The binder, a nanobody, covered a patch of an Alphaproteobacteria acylphosphatase made up of one helix and the β-strands beside it. The helix offered several charged side chains, and nonpolar ones lay where helix and sheet met. All structures and outcomes here were computed, so statements about binding describe the predicted quality of the interface and were never tested by experiment.

Target sequence: MSVRVIVRGHVQGVGFRAWTAATARSYQLSGWVRNRSDGTVEAIFHGDKDDVSAMLEACEDGPLAARVQAIDTETIDSGQIEPGFRQKPTLMTA

Starting nanobody: DVQLQASGGGSVQAGGSLRLSCVASQNIENFLMMGWYRQVPGSQRERVALIFEDDLIYAGSVEGRFTISRDNAKNSIYLQMNNLKPEDSAVYYCRAFDRRFYWGQGTQVTVSS

Predicted structure:
């Protein structure tokens, strides 16, 4: 299963991407995480439904300095998700 | 905000059955996750059953005895609990995810031997 998320709130500059990568790897999830220039964090989580659901629950808290206000989700086709979990460069959203 | 109202708790002898209901304040058709959690005093809340999109996920201790279901027309999920054991005694909470996680109020289930 693959889910794209947009995490909103006080979520940049608080170690969110590093925390996400470490946590996703602990659940053996594939995907990636990046900042967006609009202040949000975007991620894709791919793996077993139990692990994806646990990851989404963890994202509600995030790292200690984060204040998550909303998590927008979209289920996507898993055919384009490469193995492993990585951090990607910031997306400039115009 | 989503508000969740759980009901259907009560007292029952071991081997008995109860059905819990959770009514949401909004249409639940597009919620990514809805489920049941339980808590005994002094412990953390634990997941009992979850609907994740169309898939059902159960804790090992309740698999085969409990059934989670949803009725989108009534904005409700249910937990059918069969062959209840004293260790199933807890406060049961429903939880939903729609952009944020929401908890319902608890409903007490007490199973006497």
């Amino acid at each position: 299963m693959s889910v794209r998320v947009i995490v909103r709130g006080h979520v940049q500059g608080v170690g969110f991407r590093a925390w996400t990568a470490a946590t996703a790897r602990s659940y053996q999830l594939s995907g990636w995480v990046r900042n967006r220039s609009d202040g949000t964090v975007e991620a894709i989580f791919h793996g077993d439904k139990d692990d994806v659901s646990a990851m989404l629950e963890a994202c509600e808290d995030g790292p200690l300095a984060a204040r998550v206000q909303a998590i927008d989700t979209e289920t996507i086709d898993s055919g384009q998700i490469e193995p492993g979990f990585r951090q990607k460069p910031t997306l400039m959203t115009a | 905000d989503v508000q969740l109202q759980a009901s259907g708790g009560g007292s029952v002898q071991a081997g008995g059955s109860l059905r819990l209901s959770c009514v949401a304040s909004q249409n639940i058709e597009n919620f990514l996750m809805m489920g049941w959690y339980r808590q005994v005093p002094g412990s953390q809340r634990e997941r009992v059953a979850l609907i994740f999109e169309d898939d059902l996920i159960y804790a090992g201790s309740v698999e085969g005895r409990f059934t989670i279901s949803r009725d989108n027309a009534k904005n409700s999920i249910y937990l059918q609990m069969n062959n209840l054991k004293p260790e199933d005694s807890a406060v049961y909470y429903c939880r939903a995810f729609d952009r944020r996680f929401y908890w319902g109020q608890g409903t007490q289930v007490t199973v006497s031997s």

Residues are numbered sequentially along each chain, without an antibody numbering scheme. Each mutant was made from, and compared with, the baseline, meaning the best design up to that point.

## Mutant 1: F52L

The binder's Phe52, in CDR2, rested against the target's Met1 and against Lys49, Val52 and Ser53 on the helix. The predicted outcome of F52L for engagement of the target was a loss. Leucine still reached Met1 and Lys49 but no longer met Val52 or Ser53, probably because it covered less of the helix than the flat ring had.

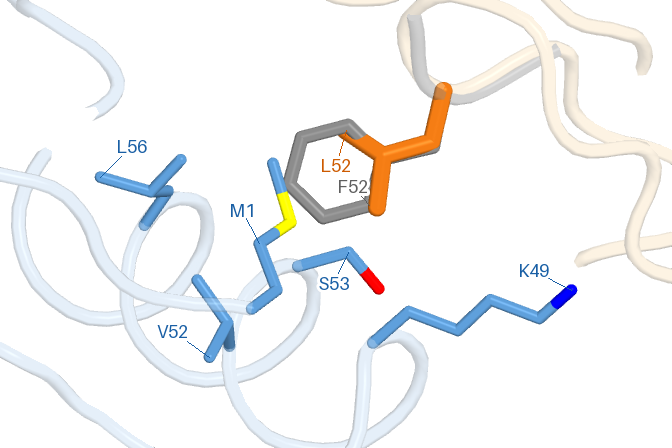
F52L beside target Met1, Lys49, Val52, Ser53 and Leu56, with the old side chain in gray, the new one in orange and the target's residues in blue. These views use one predicted model apiece and draw its polar contacts as dashes; the text goes by what most predictions agree on, which may be fewer bonds.

## Mutant 2: E53G+F101L

Glu53 in CDR2 touched the target's Met1 and hydrogen-bonded to Thr75, while Phe101 in CDR3 lay across Leu56, Glu57 and Glu60 of the target helix. In a word, the prediction for E53G+F101L was worse. Gly53 made no lasting contact and Leu101 kept only Glu60. The binder's Phe52 picked up target Leu56 and its Arg100 picked up Ala70, evidently without making up the difference. This mutant alone could not show which swap was responsible.

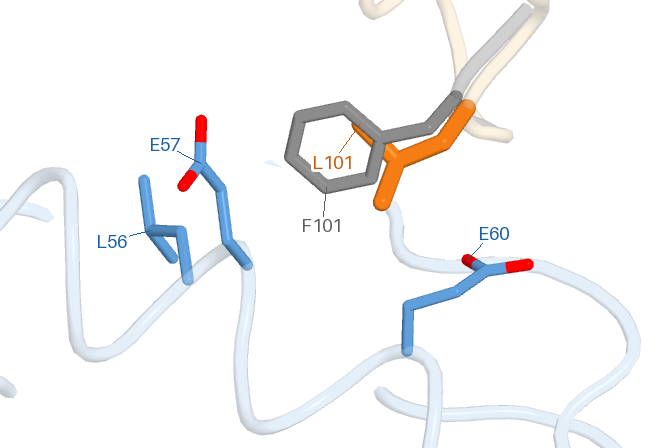
The F101L swap, with target Leu56, Glu57 and Glu60.

## Mutant 3: F101W

This swap put a larger ring in place of the binder's Phe101, over target Leu56, Glu57 and Glu60. Given F101W, modelled binding stayed about level, and the baseline was kept. Tryptophan preserved that packing and added a hydrogen bond to the Leu56 backbone. In CDR2, the binder's Phe52 backbone and Glu53 formed polar contacts with target Lys49, while Glu53 left Met1. Position 101 appeared to have room for a bigger aromatic, though the extra bonds brought no net benefit.

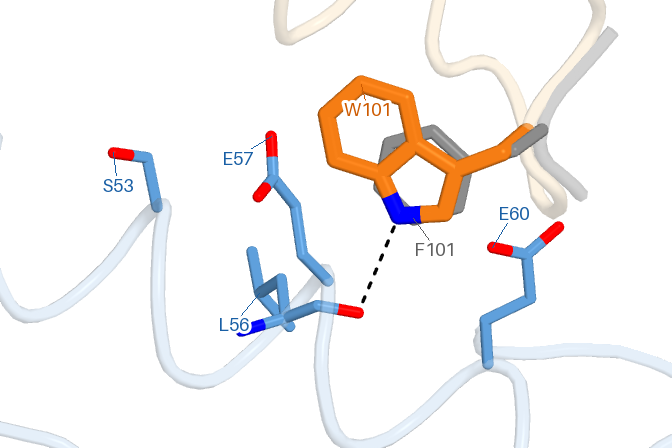
F101W, with target Ser53, Leu56, Glu57 and Glu60.

## Mutant 4: M33Y+F97N

Met33 in CDR1 sat on the target's Ser53 and Leu56, and Phe97 in CDR3 sat on the strand residues Ile71 and Thr73. Predicted affinity following M33Y+F97N turned out far lower. The mutant could not be placed on the target with confidence, so there were no new contacts to read. A rigid tyrosine may have crowded the helix, or the small, polar asparagine may have left Ile71 uncovered, but the two effects could not be separated.

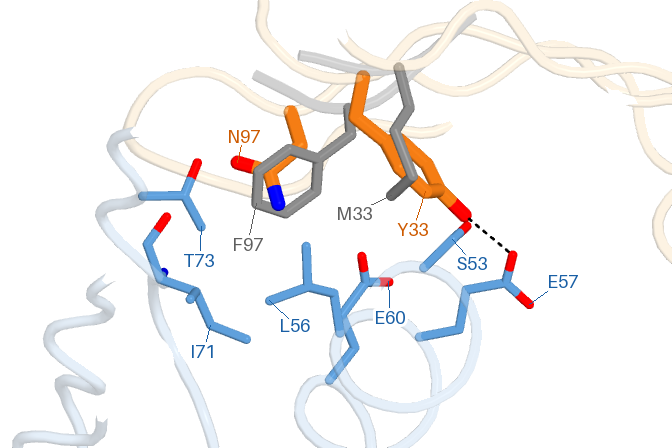
M33Y+F97N, with target Ser53, Leu56, Glu57, Glu60, Ile71 and Thr73.

## Mutant 5: L32I+F52W

Leu32 in CDR1 touched the target's Thr73, and the binder's Phe52 lay between target Met1 and the helix. For computed engagement of the target, L32I+F52W was a large loss. No reliable binding pose emerged. Isoleucine branches closer to the backbone than leucine, and tryptophan is bulkier than phenylalanine, so either might have disturbed the fit.

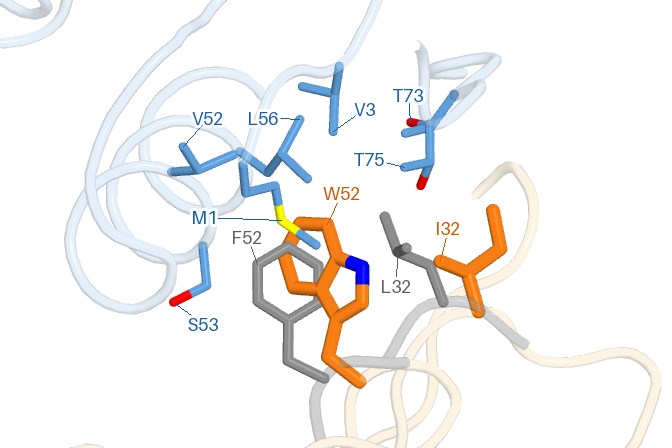
L32I+F52W, with target Met1, Val3, Val52, Ser53, Leu56, Thr73 and Thr75.

## Mutant 6: F52W

Here tryptophan alone replaced the binder's Phe52, the ring against target Met1, Lys49, Val52 and Ser53. The verdict on F52W was a far worse prediction. The pose was again uncertain, so this swap was enough to account for the previous result, and the effect of L32I remained unknown. The space next to the helix was probably too tight for a double ring.

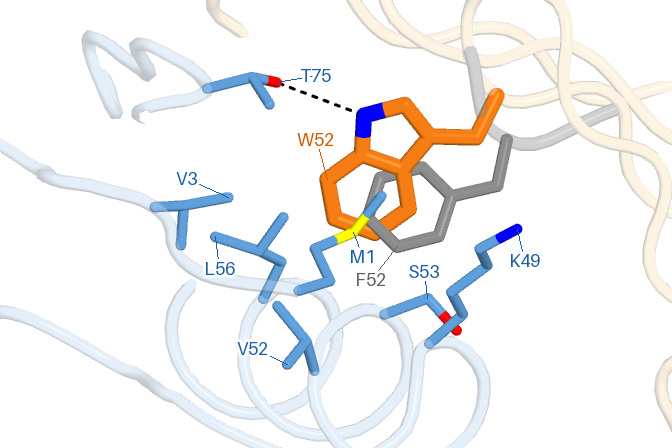
F52W, with target Met1, Val3, Lys49, Val52, Ser53, Leu56 and Thr75.

## Mutant 7: F52D

F52D put a short, negatively charged side chain where the binder's Phe52 had packed on target Met1, Val52, Ser53 and the positively charged Lys49. With this swap, predicted binding dropped steeply. The model settled on no trustworthy arrangement of the two proteins. Any attraction to Lys49 was presumably outweighed by losing the ring and pushing a charge against Met1 and Val52.

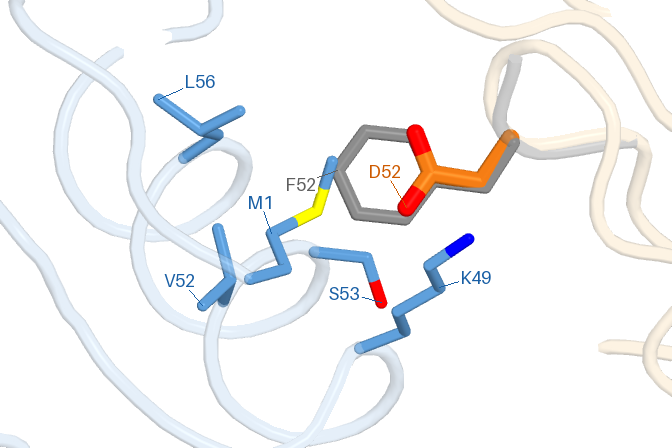
F52D laid onto the earlier design's pose, with target Met1, Lys49, Val52, Ser53 and Leu56.

## Mutant 8: L50W

Leu50 in CDR2 only grazed the target's Ser53. Expected affinity following L50W came out lower. Despite its size, tryptophan found no stable contact with the target. The contacts did not explain the loss, although the added bulk may have unsettled neighbouring binder side chains.

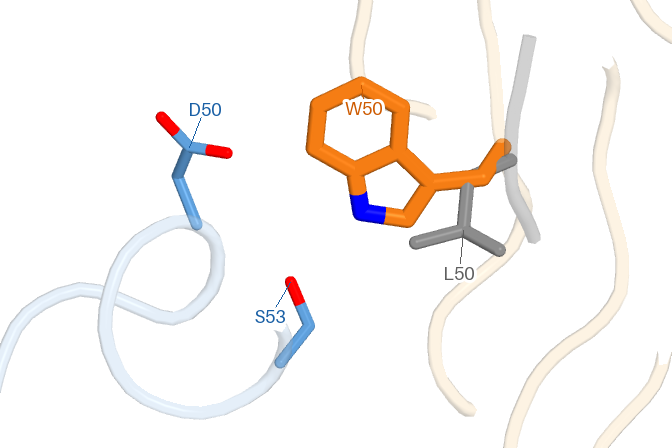
L50W, with target Asp50 and Ser53.

## Mutant 9: F97L+F101Q

These swaps replaced the CDR3 rings of Phe97, on target Ile71 and Thr73, and Phe101, on target Leu56, Glu57 and Glu60. The modelled outcome of F97L+F101Q was a severe loss of engagement, with no dependable pose. Removing both rings probably took away much of the loop's packing surface, though the share of each swap was unclear.

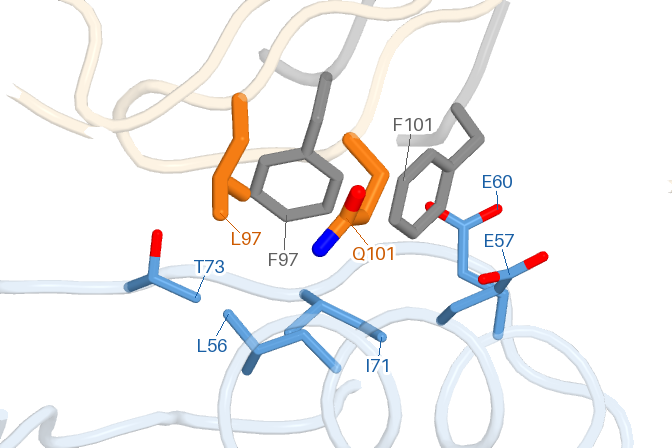
F97L+F101Q, with target Leu56, Glu57, Glu60, Ile71 and Thr73.

## Mutant 10: F52Y

F52Y added a hydroxyl to the binder ring that sat among target Met1, Lys49, Val52 and Ser53. Summed up briefly, its predicted binding was far worse. Even this small addition left the pose in doubt. Together with the leucine, tryptophan and aspartate results, it suggested a snug, nonpolar site that phenylalanine filled with no room for a polar tip.

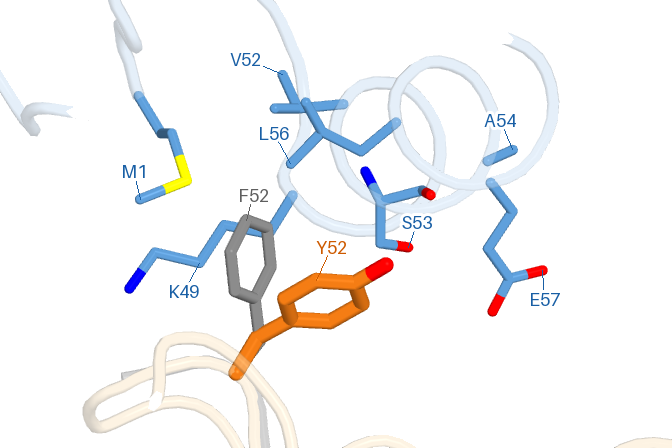
F52Y laid onto the earlier design's pose, with target Met1, Lys49, Val52, Ser53, Ala54, Leu56 and Glu57.

## Mutant 11: E53A

The binder's Glu53 leaned on the target's Met1 and Thr75 and hydrogen-bonded to the latter. Given E53A, computed binding rose, and this mutant became the baseline. Alanine made no steady contact of its own, but the binder's Met33 now reached target Glu57 and its Phe52 reached Leu56. Trimming the glutamate may have let these residues settle closer to the helix, and its hydrogen bond was apparently dispensable.

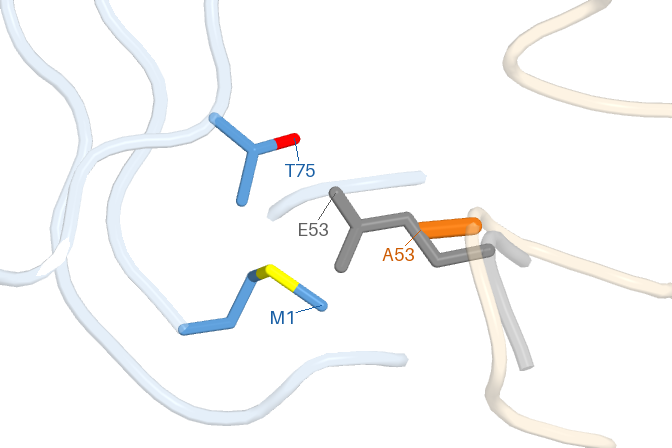
E53A, with target Met1 and Thr75.

## Mutant 12: F52L with Ala53

In the new baseline, the binder's Phe52 touched target Leu56 as well as Met1, Lys49, Val52 and Ser53. Predicted affinity following F52L turned out lower. As before, leucine held only Met1 and Lys49, so the preference for the ring seemed to hold with either neighbour at position 53.

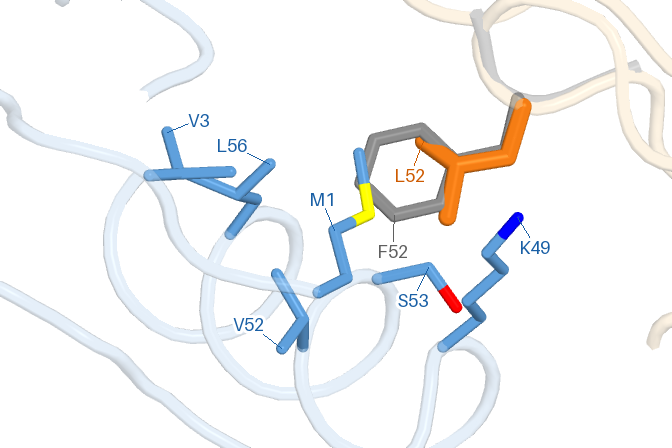
F52L, with target Met1, Val3, Lys49, Val52, Ser53 and Leu56.

## Mutant 13: R99G

Arg99 in CDR3 formed a salt bridge with the target's Asp72 and a backbone-to-backbone hydrogen bond with Ile71. The outcome of R99G for predicted engagement was an improvement, and the swap joined E53A in the baseline. Glycine gave up the salt bridge but kept the backbone bond. The binder's Arg100 gained contact with target Ala70, while its Met33 lost Glu57. These shifts did not clearly explain the gain. Glycine may have eased the loop against the strand, and the target's Arg8, which lay near Arg99 in the starting design, may have offset the salt bridge's value.

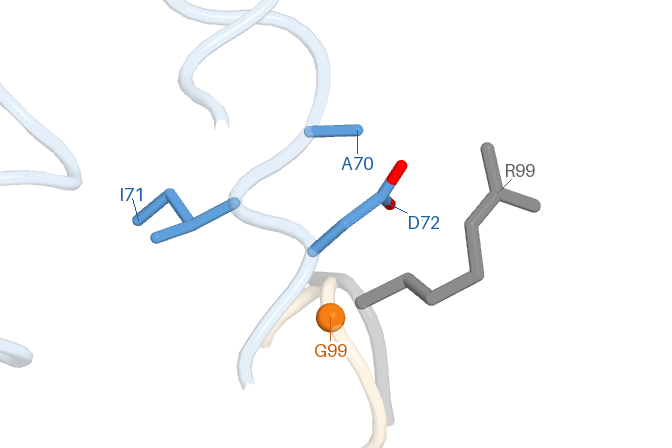
R99G, with target Ala70, Ile71 and Asp72.

## Mutant 14: L32F+D55E

Leu32 in CDR1 touched only the target's Thr73, and Asp55 in CDR2 lay against Lys49. In a word, the computed result for L32F+D55E was better, and both swaps were carried forward. Phe32 spread over target Val3, Leu56, Thr73, Glu74 and Thr75. The longer Glu55 packed on target Met1 and Lys49 and formed a salt bridge with the lysine.

Nearby, the binder's Phe97 moved from target Thr73 to Leu56, its Met33 regained Glu57, and its Phe52 let go of Lys49 and Leu56. Filling the space between helix and sheet could have helped, as could the better reach to Lys49, but neither swap was tried alone.

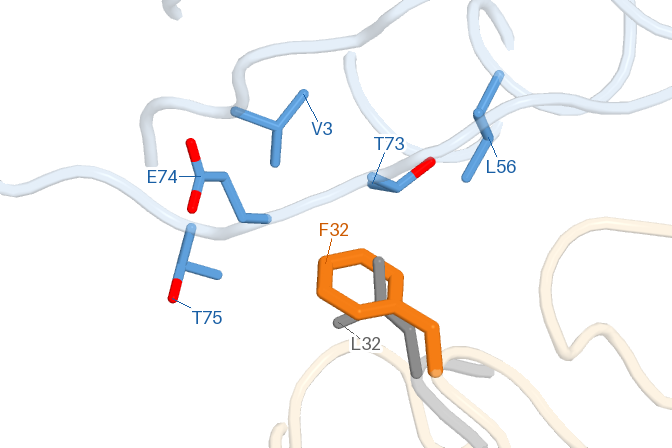
The L32F swap, with target Val3, Leu56, Thr73, Glu74 and Thr75.

## Mutant 15: F101L

The binder's Phe101 still lay across target Leu56, Glu57 and Glu60. With F101L, modelled binding fell sharply. Leucine retained only Glu60. The binder's Met33 also lost target Ser53 and Glu57, and its Phe97 lost Leu56, although Phe52 regained that residue. Since tryptophan had been tolerated, a broad ring at position 101 seemed to cover the helix and brace its neighbours. This swap may therefore also have driven the loss in E53G+F101L.

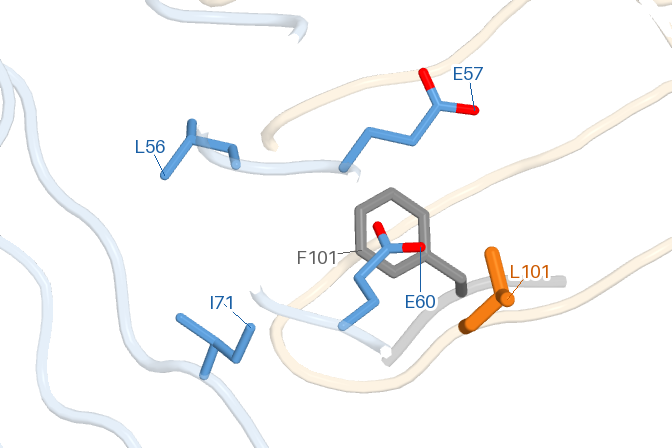
F101L, with target Leu56, Glu57, Glu60 and Ile71.

## Mutant 16: F97Y

The binder's Phe97 now nestled against the target's Leu56 and Ile71. Predicted affinity following F97Y was far lower. Tyrosine hydrogen-bonded to Thr73 and the Ile71 backbone but lost the nonpolar packing. The binder's Phe52 regained target Lys49 and Leu56, and its Met33 lost Glu57. Satisfying the hydroxyl probably drew the ring out of a hydrophobic seat that was worth more than the new bonds.

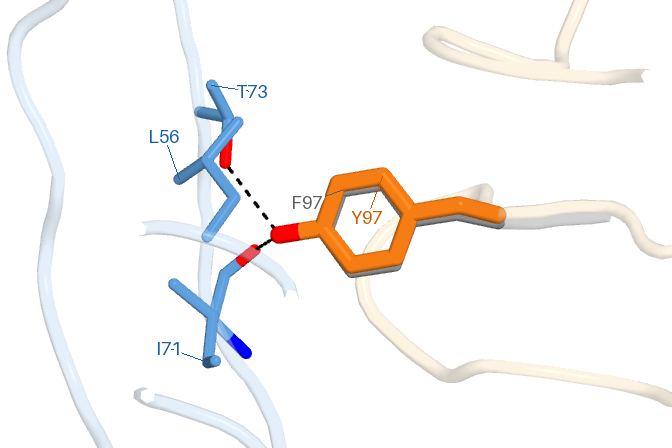
F97Y, with target Leu56, Ile71 and Thr73.

## The best design and what the target favored

The best design was L32F+E53A+D55E+R99G. It had a confidently modelled interface and was predicted to bind far better than the starting nanobody.

Final sequence: DVQLQASGGGSVQAGGSLRLSCVASQNIENFFMMGWYRQVPGSQRERVALIFADELIYAGSVEGRFTISRDNAKNSIYLQMNNLKPEDSAVYYCRAFDGRFYWGQGTQVTVSS

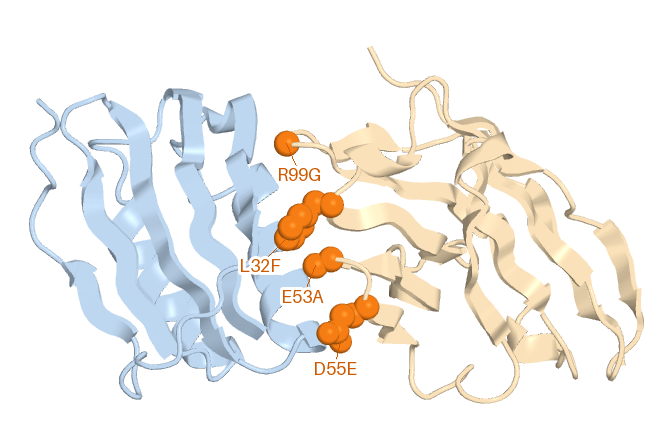
The whole final complex, with the target in pale blue, the binder in pale orange and the side chains that differ from the start as orange spheres.

The predictions favored a nonpolar core around the target's Leu56, supplied by the binder's Phe32, Met33, Phe97 and Phe101, with Phe52 against target Met1, Val52 and Ser53. Phenylalanine outperformed everything else tried at position 52 and beat tyrosine at 97. Position 101 accepted phenylalanine or tryptophan. Phe32 was supported only in combination with Glu55.

Polar contacts bordered this core. The binder's Glu55 paired with target Lys49, and its Arg95 with Glu57 and Glu60. Framework Tyr37 and Arg47 also engaged Glu57, although they, like Arg95, were never varied. Small residues were favored at 53 and 99, with alanine at the first and glycine at the second, where the backbone bond to target Ile71 survived without a side chain.

The predictions argued against shrinking the rings at 52 and 101, adding a hydroxyl at 52 or 97, placing a negative charge at 52, and putting tryptophan at 50 or 52. On this surface they generally favored close-fitting aromatic packing over extra side-chain hydrogen bonds.